# Refining a minibinder against ribonuclease P protein

A phenylalanine on a β-strand, surrounded by a surface rich in lysine and arginine, marks this site on the ribonuclease P protein component from Bacteria division WOR-3. All structures and binding outcomes here were computed, with no measurements behind them.

Target sequence: MVVRDLKKGNKREYSLPKSERLRGKREIDTLFSTGKRFRSGKILFIYLPATEQRAGFFASRKVGGAAKRNRVKRILREAYRMNKTIFKGLRIIFLAQENIEFKEAVEAIKSFPEGR

Starting binder, 86 residues: NDSLEDAERYKADIAEMLGFVQSMIRKLSGQPFFQKFLADFLAENPDAKAALETGEYTPEVVGALFQMIIDFIGEEDERRRAEAAQ

Folding the sequences together gives this model.
């Protein structure tokens, strides 16, 4: 695949621009206070209905050092980018407390909201 | 491609992160489990303790406080799950 195709193809559905990132302190407070919890695989999801879809990706120090935590956050973000439609209408936190590989993250995401 | 624009975005990102940290600490301060978690963290992180006392924060301290909150969220979930399993 050539670089130009990457810039113009369907990759835009897999991008996570800053407007789609969970950054507002009010939204973080609301998620902690009243957010619904759902655990699937190695991911804790904390979420609420919202008009603008936004996501945040976090890893605890139980995962390991900064490099390992950054890798896990990138894995979570990429798995989210490829499956964004599952989370339409939500503001959601993804939190991992252990190392996770991409396949595991996708499997956990596809079980959200499991039980229907 | 650390330009002046990148430096300004970095400063803005740190300021937003500090806002998140302050809001989270305020919201969680009523929880005994968080009070203990925070006290233990501050005992190990004197720069963070000084920042909370003076209101003067470095990017490193803001990052450490943000990470402490993330760790707490995970620990609280594990604790709630362990209690539900009894």

That phenylalanine, target F58, initially lay against F66 and I70 of binder helix 5, while binder helix 2 rested along target K25 to S33. Each candidate was made from the running best, beginning with this design, and its edits were kept only if it took over that role. Edits always refer to the binder.

## 1. F20L/I70L/D77T

Binder F20 lay against target K25 and I28, I70 against target F58 and L95, and D77 paired with target R39 beside L44. Predicted affinity for this variant fell sharply. No reliable binding mode emerged. Reshaping hydrophobic contacts while removing a salt bridge may have been too much, though no single edit could be blamed.

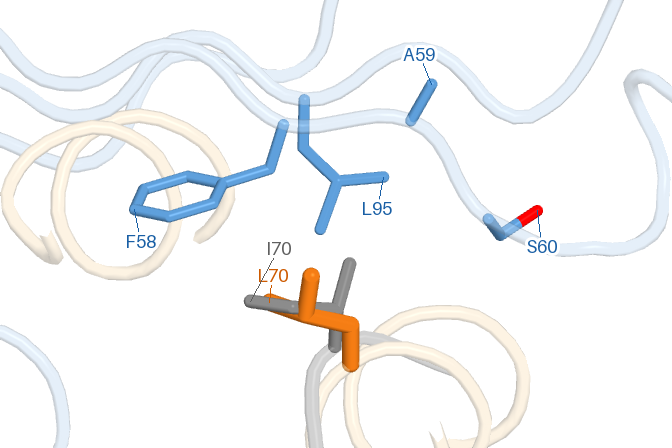
I70L near target F58 and L95, with the old side chain gray, the new one orange and target residues blue. Dashes in these pictures mark polar contacts in a single prediction; a bond that most other predictions lack is treated as absent in the text.

## 2. M24F

Binder M24 rested on target F32. With M24F applied, predicted binding went up, giving a new running best. The ring only grazed target D29 and F32, while binder F20 reached target D29 and binder E16 lost its salt bridge to target R23. The larger side chain may have helped by reseating helix 2.

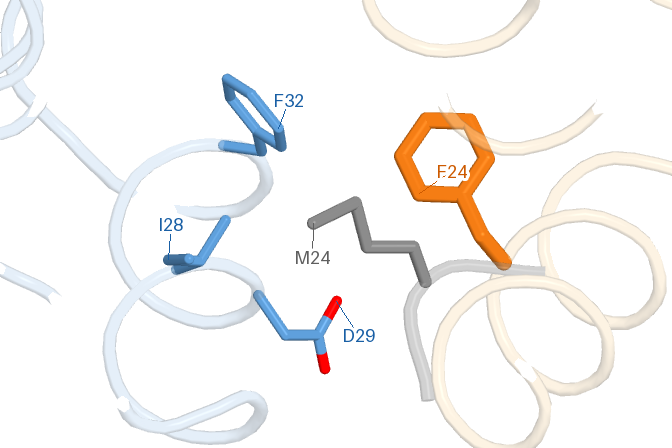
M24F with target I28, D29 and F32.

## 3. G19E/E78L

Binder G19 barely reached target K25, and E78 now only skimmed target R39 and Q97. The variant was predicted to associate far less readily than the running best. It could not be placed with confidence, which such faint original contacts did not explain.

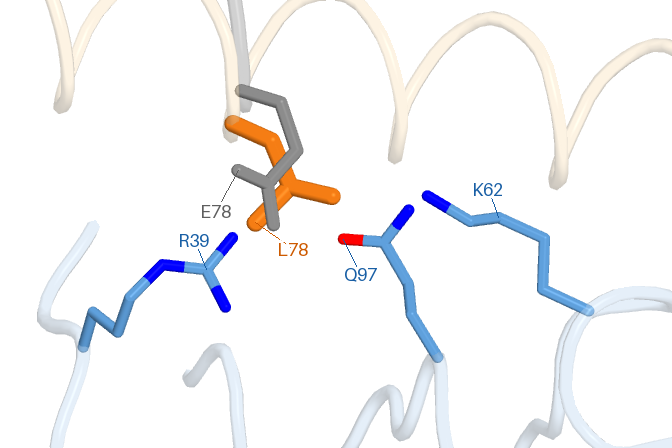
E78L with target R39, K62 and Q97.

## 4. G19E

This candidate changed only the glycine near target K25. It matched the running best in predicted binding and was not kept. The glutamate formed a salt bridge with target K25, but an exposed ion pair may earn little more than it costs in lost hydration.

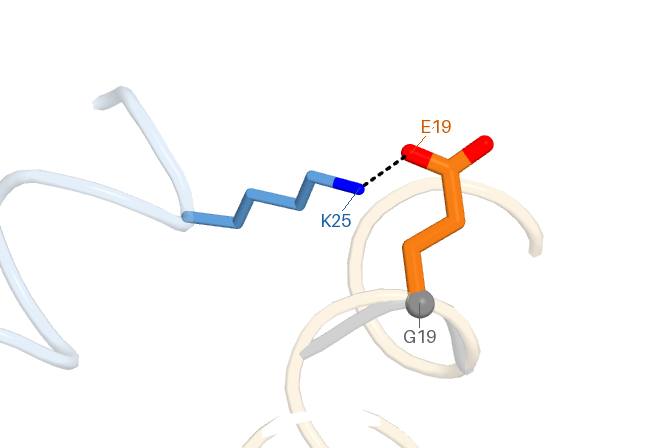
G19E beside target K25.

## 5. E78L

Here only the glutamate skimming target R39 and Q97 changed. Under E78L, modelled affinity moved steeply downward. No dependable pose remained, so this edit sufficed to reproduce the loss in candidate 3. Removing an acid near a basic surface may have mattered in this background, but the contacts offered little evidence.

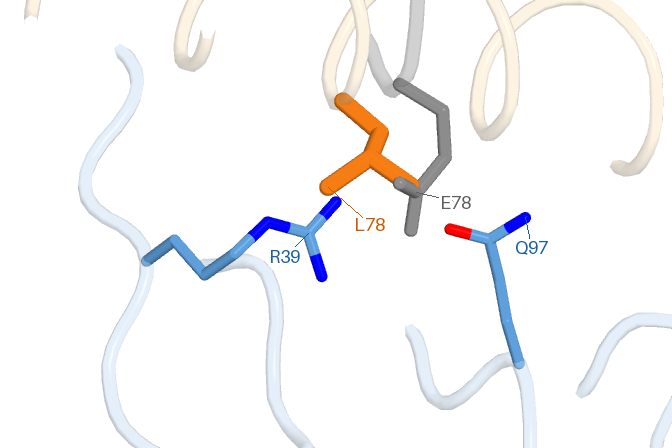
E78L with target R39 and Q97.

## 6. A12M/G19E/E78L

Binder A12, in a loop, had no lasting target contact; G19 and E78 had their faint ones. Computationally, this variant bound far more favorably than the running best and replaced it.

M12 settled against target G24 and K25, E19 against target K25, and L78 against target R39 and Q97. In helix 1, binder D2 gained salt bridges to target R69 and K73. Only A12M separated this candidate from candidate 3, suggesting that methionine anchored the loop and made E78L tolerable. An edit's effect can depend heavily on its background.

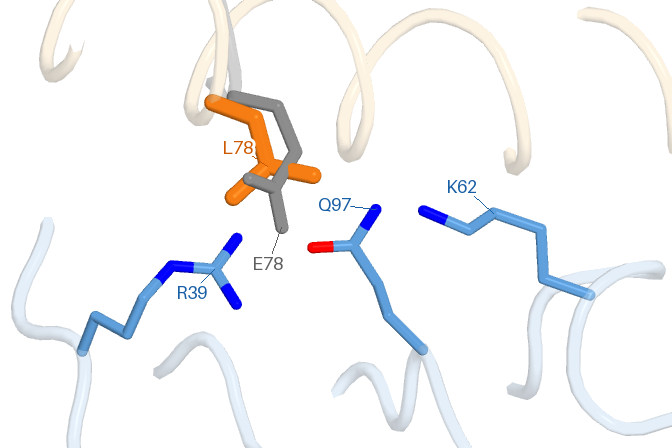
E78L with target R39, K62 and Q97.

## 7. R9E

Binder R9, in helix 1, sat near the like charges of target R21 and R77. Predicted affinity for the R9E variant rose, and it became the running best. E9 made a salt bridge and a backbone hydrogen bond with target R21, and binder I69 gained contact with target F32. Turning repulsion into attraction was the likely benefit.

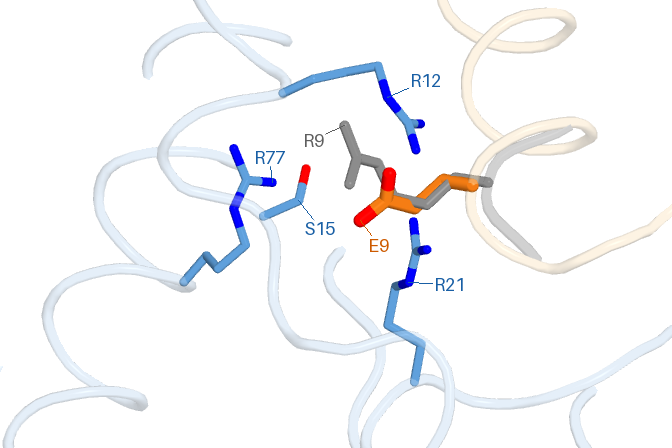
R9E among target R12, S15, R21 and R77.

## 8. E16R

Binder E16 lay against target K25. With E16R applied, predicted binding dropped sharply. The model found no convincing pose, plausibly because the edit put a positive charge beside a lysine.

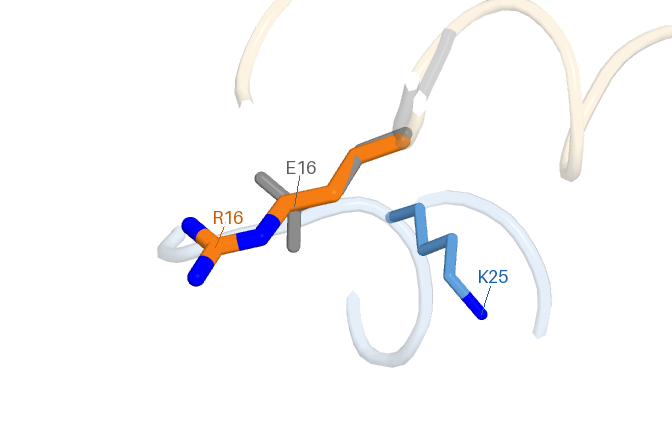
E16R beside target K25.

## 9. G74N/E75A/R81Y

The backbone of binder G74 hydrogen-bonded to target R39, E75 engaged target K62 and Q97, and R81 rested on target R39. This variant was predicted to associate much less readily than the running best. N74 hydrogen-bonded to target S60 and Q97, and Y81 stayed against target R39, but A75 lost contact. The missing salt bridge or crowding at position 74 may have outweighed the new bonds.

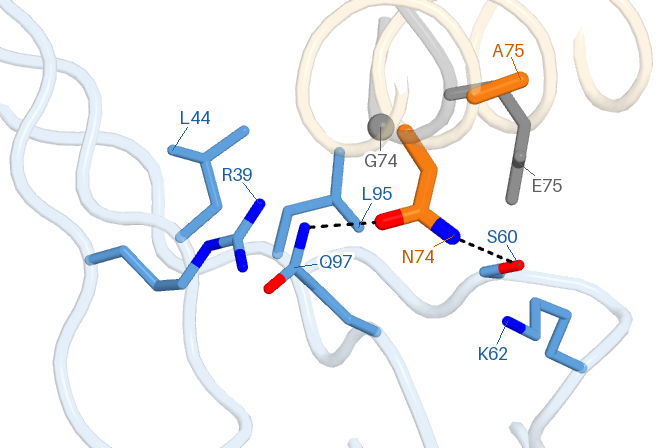
G74N/E75A with target R39, S60, K62 and Q97.

## 10. D77L

Binder D77 formed a salt bridge with target R39 and touched target L44. The D77L variant greatly underperformed the running best in predicted binding. As in candidate 1, which also removed this acid, no trustworthy pose emerged. The charge probably mattered more than any hydrophobic contact leucine could offer.

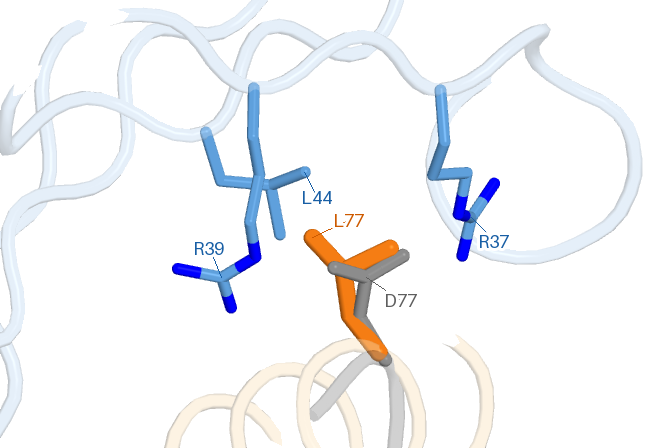
D77L with target R37, R39 and L44.

## 11. E5Y/Q67L/R81D

Binder E5 hydrogen-bonded to target N70, Q67 bonded to the backbone of target A59, and R81 leaned on target R39. Under these edits, computed affinity moved far downward. Y5 and L67 kept their neighbors but lost the hydrogen bonds, while D81 scarcely reached target R39 despite its opposite charge. Any of these losses could have contributed.

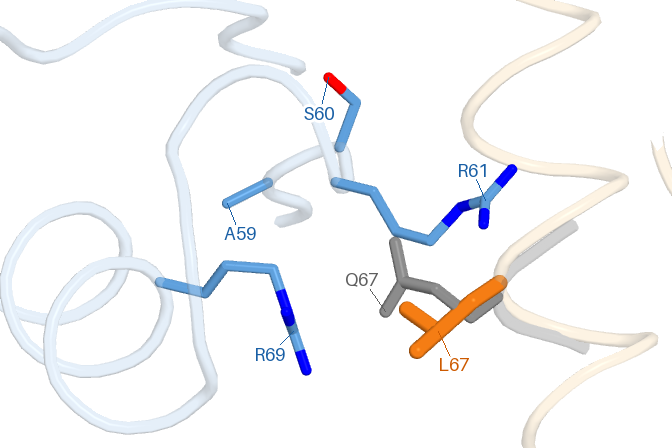
Q67L with target A59, R61 and R69.

## 12. E19Q

Binder E19 was now salt-bridged to target K25. Computationally, the E19Q variant bound comparably to the running best, which stayed in place. Glutamine kept the contact without the charge, agreeing with candidate 4 that this ion pair added little.

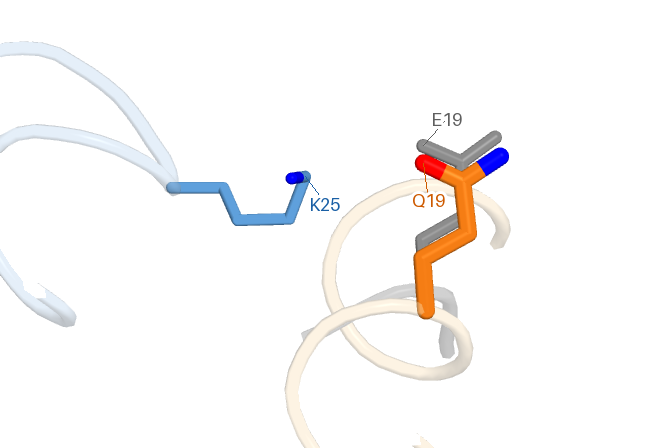
E19Q beside target K25.

## 13. R81G

Binder R81 touched target R39 despite their shared charge. Predicted affinity for the R81G variant went down. Glycine made no lasting contact, and binder G74 and E75 lost hydrogen bonds to target R39 and Q97, respectively. Arginine's packing and helix-forming tendency may have been worth more than the repulsion cost.

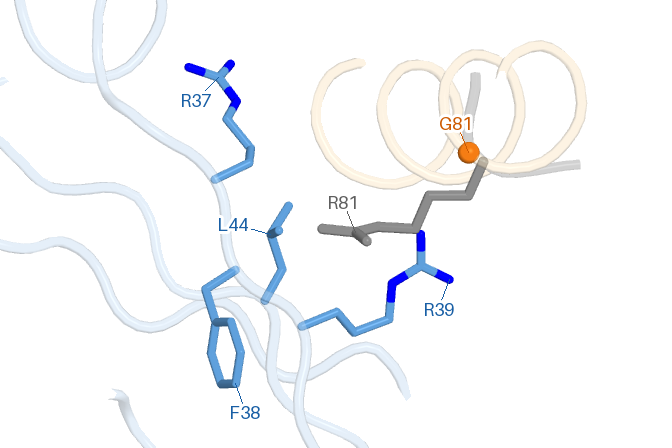
R81G with target R37, R39 and L44.

## 14. D2Y/Y10I/K27Y

Binder D2 paired with target R69 and K73, and K27 engaged target D29 and S33. Binder Y10 nestled among target L22, I28, G56 and F58, hydrogen-bonding to the backbones of target G24 and F57. With all three edits applied, predicted binding fell steeply. No credible pose survived. Losing the enclosed tyrosine was a plausible cause, but salt bridges were removed too.

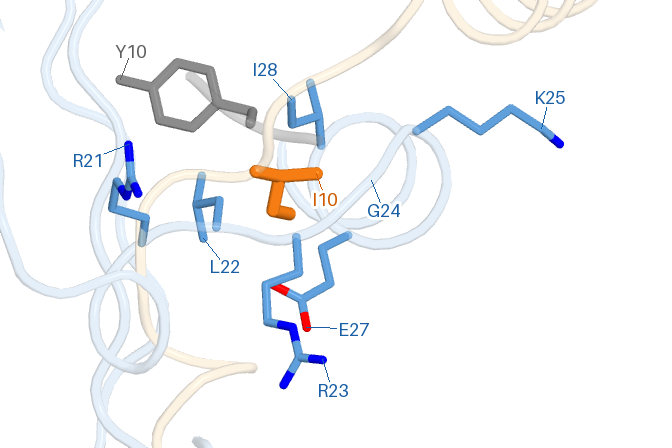
Y10I with target L22, G24 and I28.

## 15. M12G/E19G/F24M

Binder M12 covered target G24, K25 and I28, E19 paired with target K25, and F24 brushed target D29 and F32. The variant was predicted to associate far less readily than the running best. G12 lost contact, G19 and M24 barely reached the target, and several helix 1 contacts disappeared. This fitted an anchoring role for M12, although reversing M24F probably also hurt.

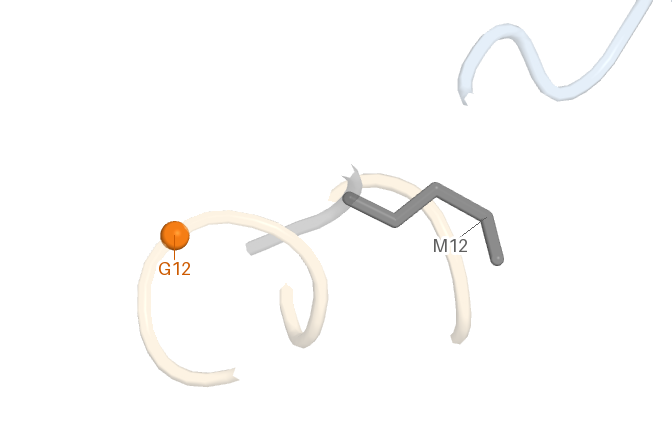
M12G, with no target residue close enough to be drawn.

## 16. D6K

Binder D6 touched target F58 and formed a salt bridge with target K73. The D6K variant underperformed the running best in modelled binding. K6 sat near target R69, and binder D2 also lost its bridge to target K73. Charge repulsion probably displaced helix 1.

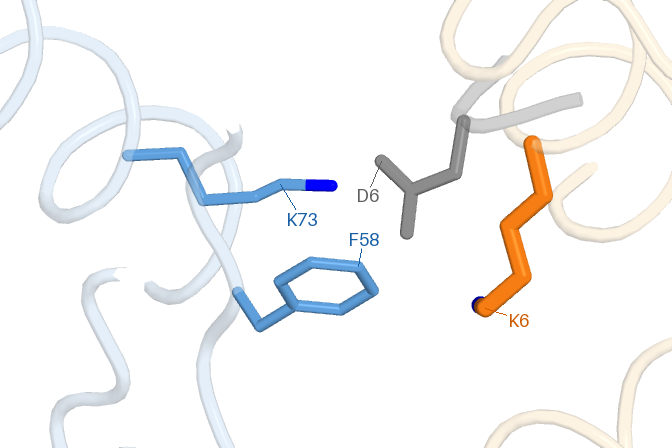
D6K with target F58 and K73.

## 17. S3D/M12S

Binder S3 had no persistent target contact, whereas M12 lay across target G24, K25 and I28. Under S3D/M12S, predicted affinity moved sharply downward. Neither new residue engaged the target, the binder shifted, and its D2 lost its salt bridges. A small residue at position 12 was again the likely problem, though S3D was not tested separately.

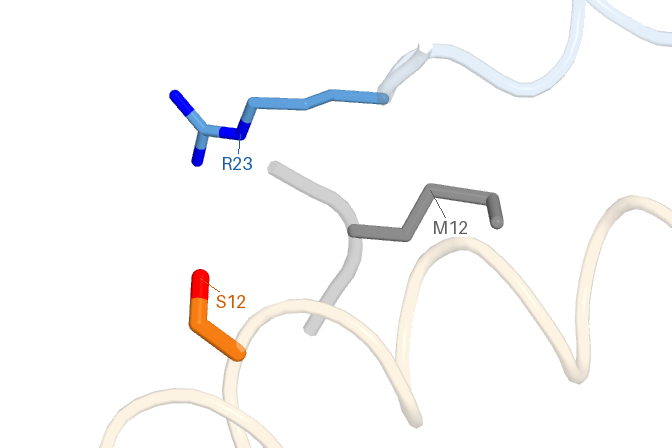
M12S near target R23.

## 18. K11G/M17L

Binder K11, in the loop, touched target K18, while M17 made no lasting target contact. Computationally, this variant bound favorably compared with the running best and succeeded it. G11 just grazed target G24, and L17 stayed off the interface. Binder E9 lost its salt bridge to target R21 but hydrogen-bonded to target S15, and binder Y10 gained contact with target R21. Removing a positive charge, freeing the loop or improving internal packing might each have helped.

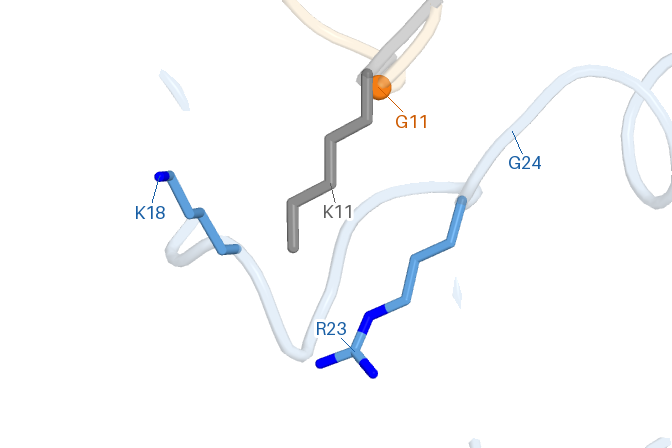
K11G with target K18, R23 and G24.

## What this target wants

Candidate 18 was the best design overall, carrying R9E/K11G/A12M/M17L/G19E/M24F/E78L, and was predicted to bind far better than the start.

Final binder: NDSLEDAEEYGMDIAELLEFVQSFIRKLSGQPFFQKFLADFLAENPDAKAALETGEYTPEVVGALFQMIIDFIGEEDLRRRAEAAQ

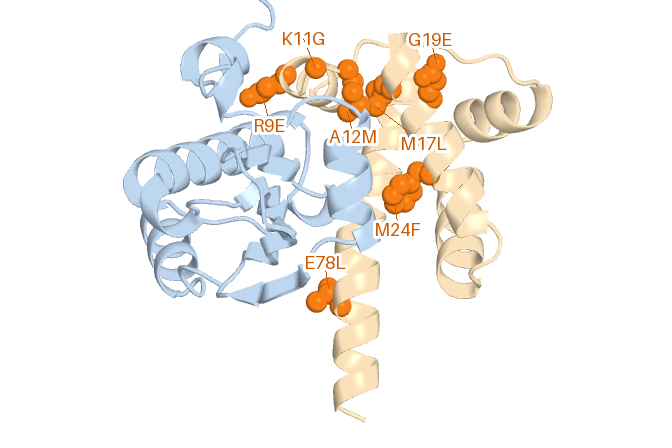
The final complex, with the target pale blue, the binder pale orange and side chains that differ from the start as orange spheres.

The predictions favored a hydrophobic center: binder Y10, F66 and I70 around target F58, and binder F20, F24, I69 and I73 around target F32. Methionine at binder position 12, against target G24 and K25, was favored over small residues.

Around that center, they favored acids facing basic residues: binder D6 at target K73, E9 near target R21, E16 near target K25 and D77 at target R39. Binder D2, Q67 and E75 also supplied polar contacts, though they were only changed alongside other edits. Binder position 19 was permissive, and leucine at 78 was tolerated only with M12 present.

The predictions argued against positive charges at binder positions 6, 9 and 16, removing the acid at 77, or shrinking M12. Charge alone was an incomplete guide, however: no candidate replacing binder R81 improved predicted binding, despite its position against target R39.